The binder covers a patch of helices and loops on a DUF6036 domain-containing protein from a Deltaproteobacteria bacterium, a surface where aromatic rings lie among polar and mostly positive side chains. Every structure and outcome here is computed, and none is measured.

Target sequence: MAHLPLNQSLMMEALARLDSLMESSARLIVGGGGAMVLAYDHPLATQDVDAFAAQGGLRMADLDQMAKVVAAEIDIEPDWLNSHFETFTGVLPDDYSSRLRTVYEGGHLQVDALGPEDLLIMKCFAGRDKDRPHARRLIHIADDLDIVDRHLSALVERRYAKAEQAADYFDDLRDDEGL

Starting minibinder, 64 residues: QEVKLSQSAIKFLIKNAEKILKEGSKDISKEDVEEMLKALKEAEKNGEELEVDLEIAMDMYFYD

Predicted structure:
């Protein structure tokens, strides 16, 4: 059975219900399509909220069962809250936390979205043609593209996995957009 | 370069590995996907984390 896709309204309801089940605090950092919807007014729905937990509170594993209860209550995908991209946060600049934007704050739960520069770095590492509309939106709303350029250049210099491909994607995107 | 995969990441990569074997990929060979899938399934069954090659994990993670 297909579940309802997550638009902004349904995401906010899911987060509020999760918060109401919690007995301890957590701060989540959201990337991907969820960040685009919650923080940057992207008009698409997505299937999930891909996030990781900041230190000092509940971990994603601690939230998993509560997230499944929420999913059953409002008929969304049981795995709507996941942490798949946590594995790959190593591609981000060390100071990504300085660009976070709060998208939810309740009694126990705070949710922040990655900044546009940091989301764009992730899109460049993904390197997918299908993501081009998202990348195009991000490159136009970012405050400082030199953050992206310097970071990707540094990773290329260190021979980080797939960094050359990411830098090429970024350069091509900049050329296409006249930036 | 290596990255440690949680059970959540392992389950996601198994799904992507099966799609890649069916559809192909320009970024990763069938042989590398098959080898990774075998390791992923064993780690999933045992409830363990798995250290894997970062580039292969990225190719499978960012698969369409």
């Amino acid at each position: 059975m297909a579940h309802l896709p997550l638009n902004q309204s349904l995401m906010m309801e899911a987060l509020a219900r999760l918060d109401s089940l919690m007995e301890s605090s957590a701060r989540l950092i959201v990337g991907g399509g969820g960040a685009m919807v919650l923080a940057y007014d992207h008009p698409l729905a997505t299937q999930d909220v891909d996030a990781f937990a900041a230190q000092g509170g509940l971990r994603m594993a601690d939230l998993d069962q509560m997230a499944k209860v929420v999913a059953a209550e409002i008929d969304i995908e049981p795995d709507w809250l996941n942490s798949h991209f946590e594995t790959f946060t190593g591609v981000l600049p060390d100071d990504y936390s300085s660009r976070l934007r709060t998208v939810y704050e309740g009694g126990h739960l705070q949710v922040d979205a990655l900044g546009p520069e940091d989301l764009l770095i992730m899109k460049c590492f993904a390197g997918r043609d299908k993501d081009r509309p998202h990348a195009r939106r991000l490159i136009h709303i970012a405050d400082d593209l030199d953050i992206v350029d310097r970071h990707l250049s540094a990773l290329v210099e260190r021979r980080y996995a797939k960094a050359e491909q990411a830098a090429d994607y970024f350069d091509d995107l900049r050329d296409d957009e006249g930036l | 370069q290596e990255v440690k995969l949680s059970q959540s990441a392992i389950k996601f990569l198994i799904k992507n590995a099966e799609k890649i074997l069916k559809e192909g990929s320009k970024d990763i060979s069938k042989e590398d996907v098959e080898e990774m899938l075998k390791a992923l399934k064993e780690a999933e069954k045992n409830g363990e984390e798995l250290e894997v090659d970062l580039e292969i994990a990225m190719d499978m993670y960012f698969y369409d």

The binder's third helix lies across target F88, F125 and the loop around K162. Its first strand and first helix reach target T87 and H84. Each variant is built on, and compared with, the current lead.

## Variant 1

Q: Up, down, or flat: predicted binding after K4I and S6N?

A: Up, and both are kept. Position 4 only grazes target T87 either way. In the following loop, S6 has no steady partner, whereas N6 hydrogen-bonds to target E86 and the S83 backbone. Binder S8 also gains hydrogen bonds, so this polar network may explain the gain.

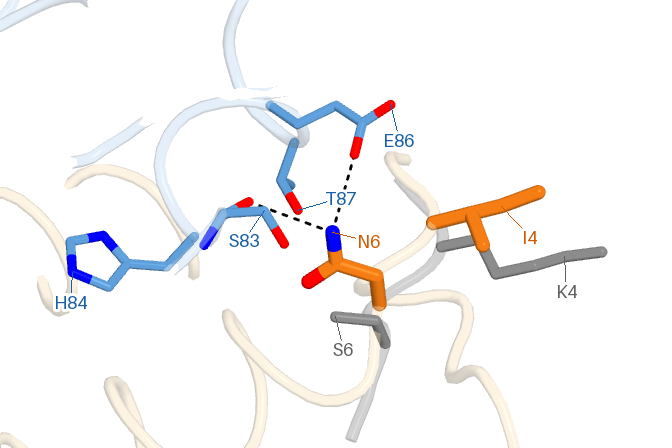
S6N and K4I, old side chains gray and new ones orange, with target S83, H84, E86 and T87 in blue. Dashes in these pictures mark polar contacts in a single prediction; a bond that most other predictions lack is treated as absent in the text.

## Variant 2

Q: How do F12L and E55L alter recognition of the target?

A: Predicted recognition is about the same, so neither is kept. L12 rests on target H84 as the ring did, while L55 keeps target K162 and adds A161. Leucine seems an adequate substitute at both.

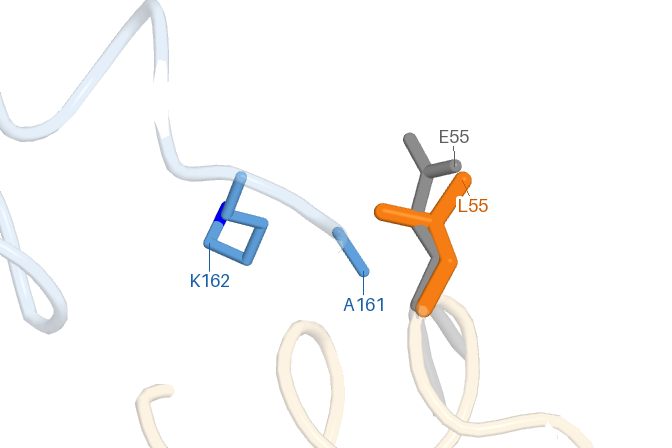
E55L with target A161 and K162.

## Variant 3

Q: Do E2Y and A9L strengthen binding?

A: Yes, predicted binding strengthens, and both carry forward. Neither residue at position 2 engages the target steadily. On the first helix, A9 touches only target H84, but L9 also reaches T87 and F88. Burying more hydrophobic surface plausibly outweighs the hydrogen bonds that binder N6 loses.

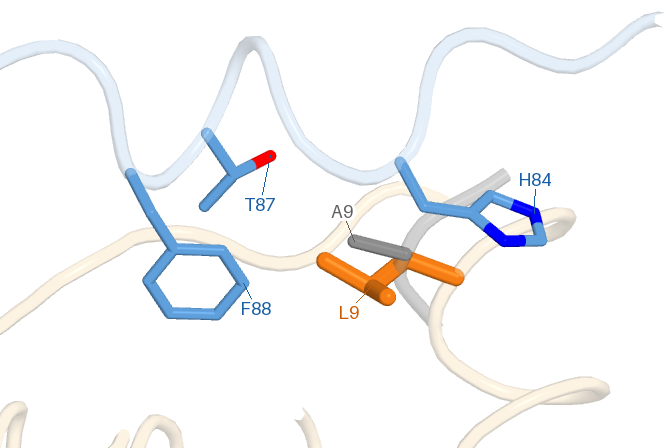
A9L with target H84, T87 and F88.

## Variant 4

Q: With A57S, D59E, Y61R and F62Y, would the complex be more or less stable?

A: Less stable, as modelled. On the third helix, S57 and E59 keep their partners. R61 forms a salt bridge with target D50, but loses F85 and sits near the like charge of R128. Y62 loses target M122 and F125. The new bridge apparently cannot repay the lost packing.

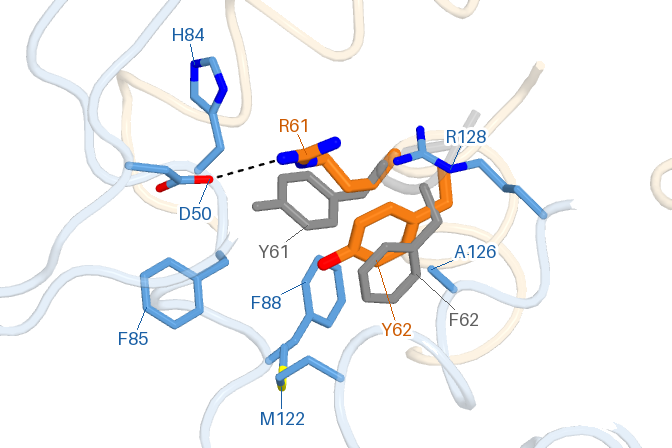
Y61R and F62Y with target D50, F85, M122 and R128.

## Variant 5

Q: Does binding go up, down, or stay flat after L9S, F12L, L54V and M58Q?

A: Far down, by prediction. S9 trades packing for hydrogen bonds, the shorter V54 loses target F88, and Q58 loses target F125. L12 still meets target H84. Thinner hydrophobic cover is the likely cost.

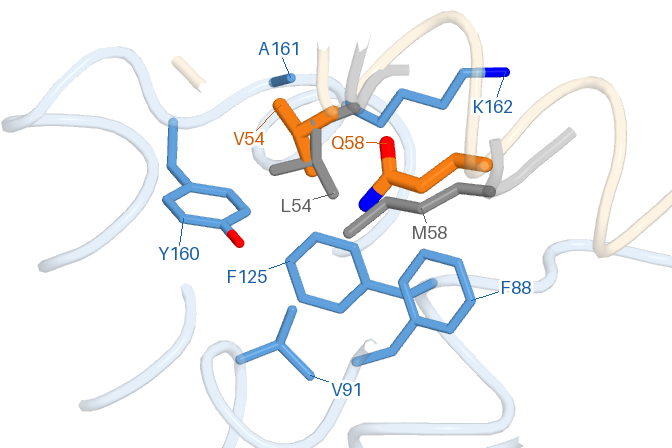
M58Q and L54V with target F88, F125, Y160 and A161.

## Variant 6

Q: What do F12Y, L54K, E55D and Y61Q do to recognition?

A: Computed recognition worsens greatly. Y12 and D55 keep their partners. K54 gains a hydrogen bond to target Y160 but leaves F88, and Q61 loses target D50, H84 and F85. Flexible polar chains seem poor partners for these rings.

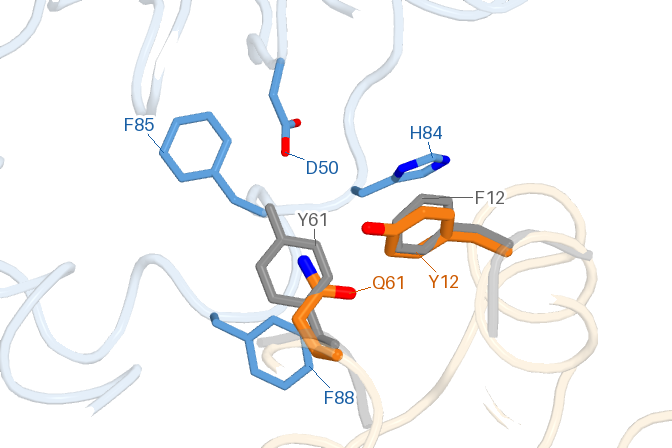
Y61Q and F12Y with target D50, H84, F85 and F88.

## Variant 7

Q: Do L54A and D59Q tighten binding?

A: No, predicted binding is much weaker. L54 spans target F88, Y160 and A161, and alanine holds none of them. Neutral Q59 gives up the salt bridge to target K162. Either loss could be responsible.

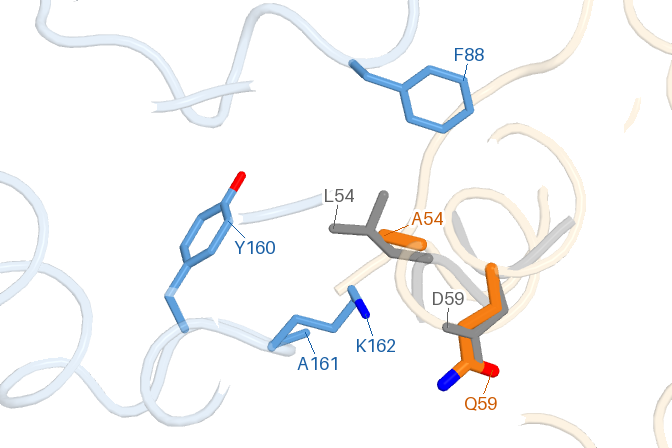
L54A and D59Q with target F88, Y160, A161 and K162.

## Variant 8

Q: Would N16Q, D53P, Y61F and D64N make the complex more or less stable?

A: More stable in the prediction, and all four join the current lead. F61 drops the hydrogen bond to target D50 but stays against H84, F85 and F88, suggesting that the ring matters more than the hydroxyl. N64 loses a salt bridge to target K130, and positions 16 and 53 have no steady partners before or after. These contacts do not explain the gain.

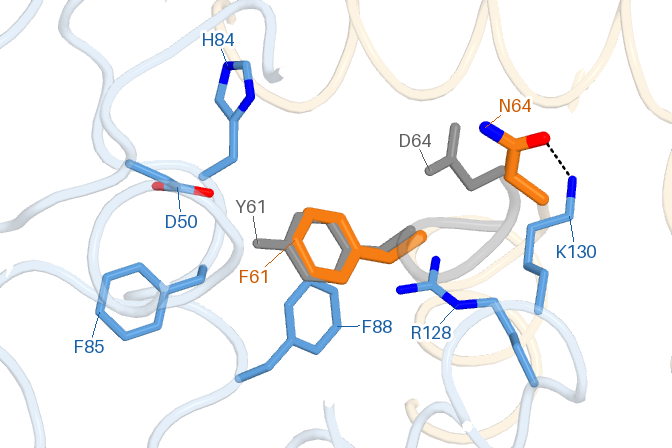
Y61F and D64N with target D50, F85, F88 and K130.

## Variant 9

Q: Up, down, or flat: expected binding after Q1M, L9D, A57Q and F61Y?

A: Sharply down. D9, Q57 and Y61 hydrogen-bond to target H84, T87 and D50 respectively. However, the packing of L9 disappears, and M1 lacks glutamine's hydrogen bonds to the target backbone at R159 and A161. Polar groups must shed water to bind, so the new bonds may earn little.

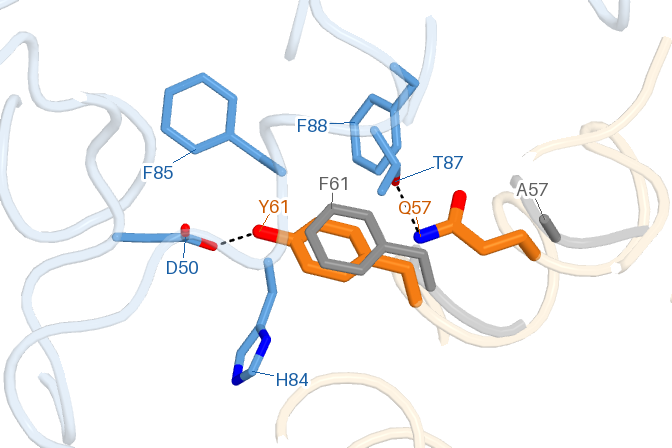
F61Y and A57Q with target D50, T87 and F88.

## Variant 10

Q: How does recognition change with V3A and A57E?

A: It is predicted to worsen greatly. A3 still touches target T87. E57 hydrogen-bonds to that threonine but puts a charge against target F88, and binder L9 loses both residues. The larger side chain may crowd the leucine out.

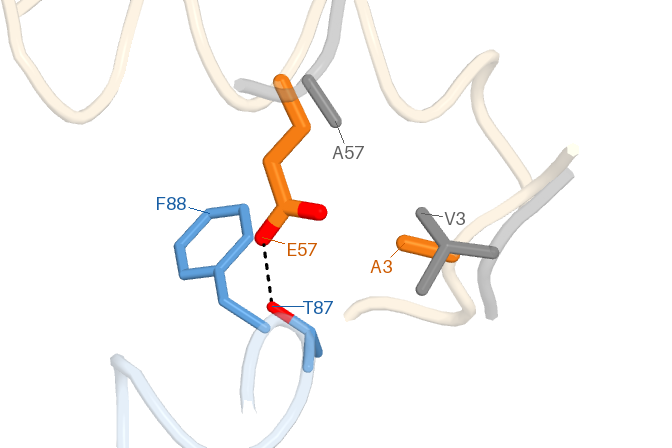
A57E and V3A with target T87 and F88.

## Variant 11

Q: Is binding stronger with L54F, E55Y, D59F and F62V?

A: No, modelled binding is far weaker. F54 exchanges target Y160 and A161 for V91, although Y55 picks up A161. F59 forfeits the salt bridge to target K162, and both V62 and binder M58 lose target F125. Hydrophobic bulk seems useful only where its shape fits.

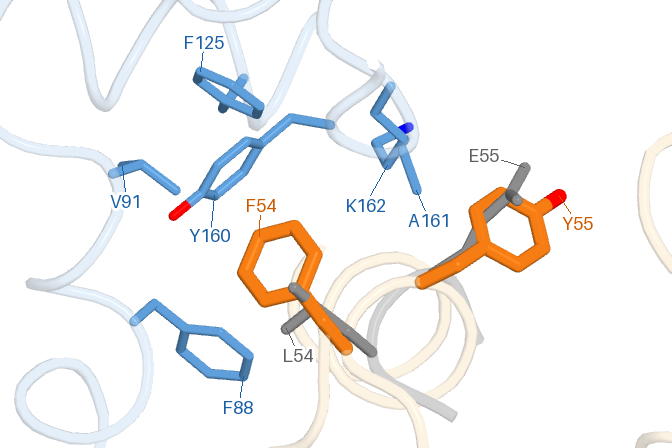
L54F and E55Y with target F88, V91, Y160 and A161.

## Variant 12

Q: If Q1R and F12M went in, would the complex gain or lose stability?

A: It is predicted to lose stability. M12 still lies on target H84. R1 keeps target Y160, but loses the backbone hydrogen bonds and approaches target R158, which probably repels it.

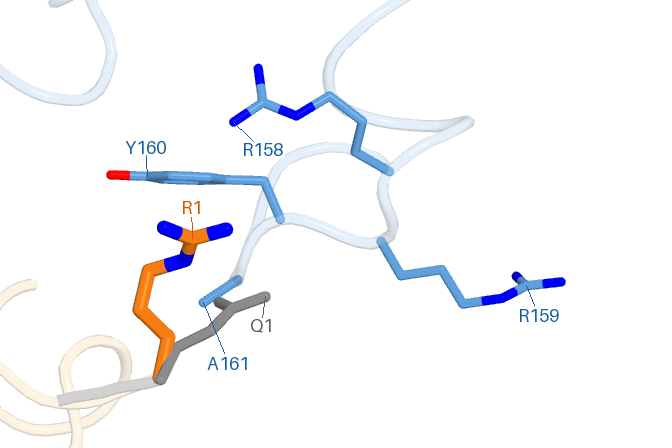
Q1R with target R158, R159, Y160 and A161.

## Variant 13

Q: Up, down, or flat: computed binding after L9Q, K30E, A57K and N64S?

A: Far down. No reliable arrangement of the complex emerges, so the new contacts are unknown. In the current lead, K30 and N64 offer little contact, while L9 and A57 meet target F88, making their polar replacements the likelier causes.

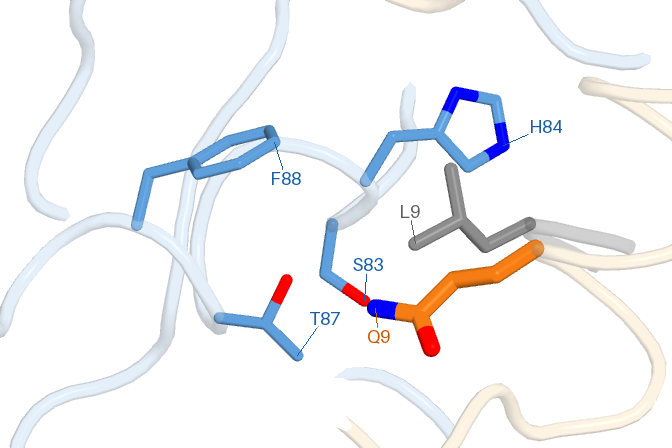
L9Q with target S83, H84, T87 and F88.

## Variant 14

Q: How do L5I, L9I, F61L and F62M affect recognition?

A: Predicted recognition is much worse. Position 5 still just brushes target T87. I9 loses target T87 and F88, L61 loses target F85, and M62 swaps target F125 for F88. All remain hydrophobic, which suggests that branching and ring shape matter.

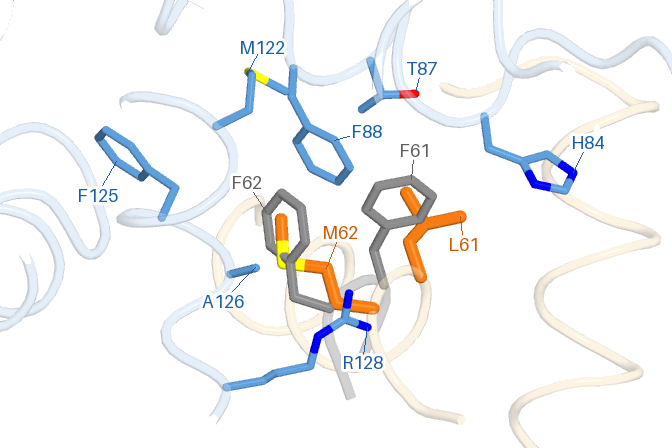
F62M and F61L with target H84, F88, F125 and A126.

## Variant 15

Q: Do Q1M, Y2K, D59Y and N64S strengthen binding?

A: No, it is expected to weaken greatly. Positions 2 and 64 have little or no contact either way. M1 loses the hydrogen bonds to the target backbone, and Y59 touches target K162 without a salt bridge. Binder L54 and M58 also slip from target A161 and K162, so the hold on that loop seems to suffer.

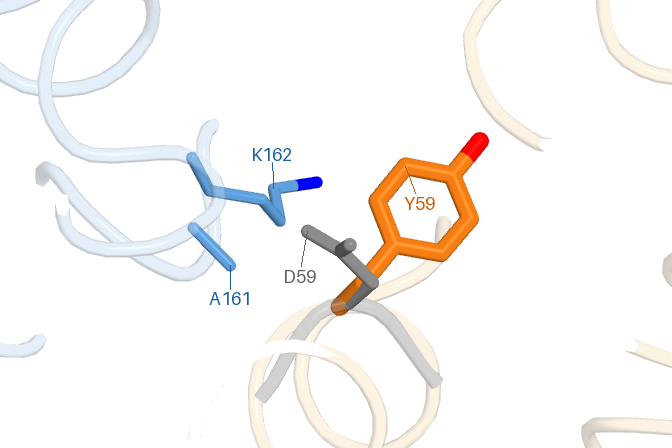
D59Y with target A161 and K162, the old binder laid onto the new pose.

## Variant 16

Q: Would the complex be more or less stable with F12N, E55L, A57V and M58L?

A: Far less stable, by prediction. The binder cannot be placed with confidence, so contacts offer no explanation. E55L is tolerated in variant 2, which points tentatively to the others, at positions that face target H84, F88 and F125 in the current lead.

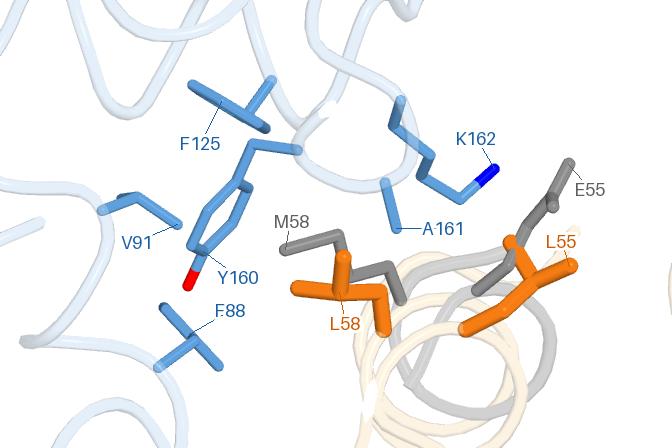
M58L and E55L with target F88, F125 and K162.

## Variant 17

Q: Up, down, or flat: predicted binding after Q1E and F62L?

A: Steeply down. E1 lies against target Y160 and A161 but lacks the amide that donates hydrogen bonds to the backbone. L62 keeps target A126 and R128 but loses F125. Both changes may contribute.

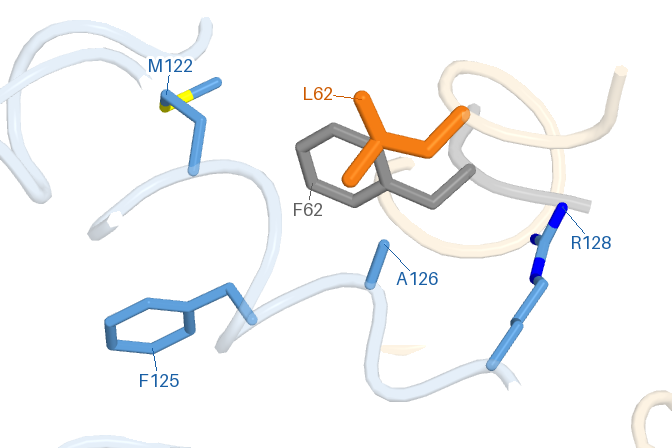
F62L with target M122, F125, A126 and R128.

## What the target wants

Variant 8 is the best design, with far better predicted binding than the start. It carries E2Y, K4I, S6N, A9L, N16Q, D53P, Y61F and D64N.

Final sequence: QYVILNQSLIKFLIKQAEKILKEGSKDISKEDVEEMLKALKEAEKNGEELEVPLEIAMDMFFYN

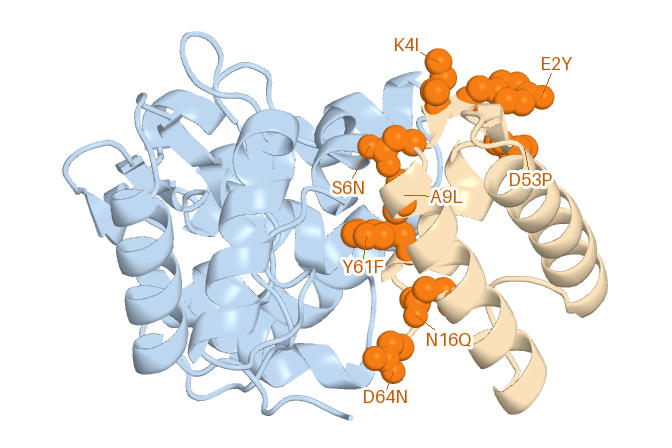
The final complex, target pale blue and binder pale orange, with side chains that differ from the start as orange spheres.

Replacements always come in groups here, so each preference is an inference. The predictions favor a closely fitted hydrophobic cluster around target F88: leucines at binder positions 9 and 54, a small alanine at 57 and methionine at 58. They favor phenylalanine at 61, against target H84, F85 and F88, and at 62, against target F125 and A126.

At the rim, they favor binder Q1 for hydrogen bonds to the target backbone and D59 for its salt bridge to target K162. Binder positions 12 and 55 appear to tolerate leucine. The predictions argue against polar or charged side chains in the cluster, extra bulk at 57, positive charge near target R128 or R158, and removing the rings at 61 and 62.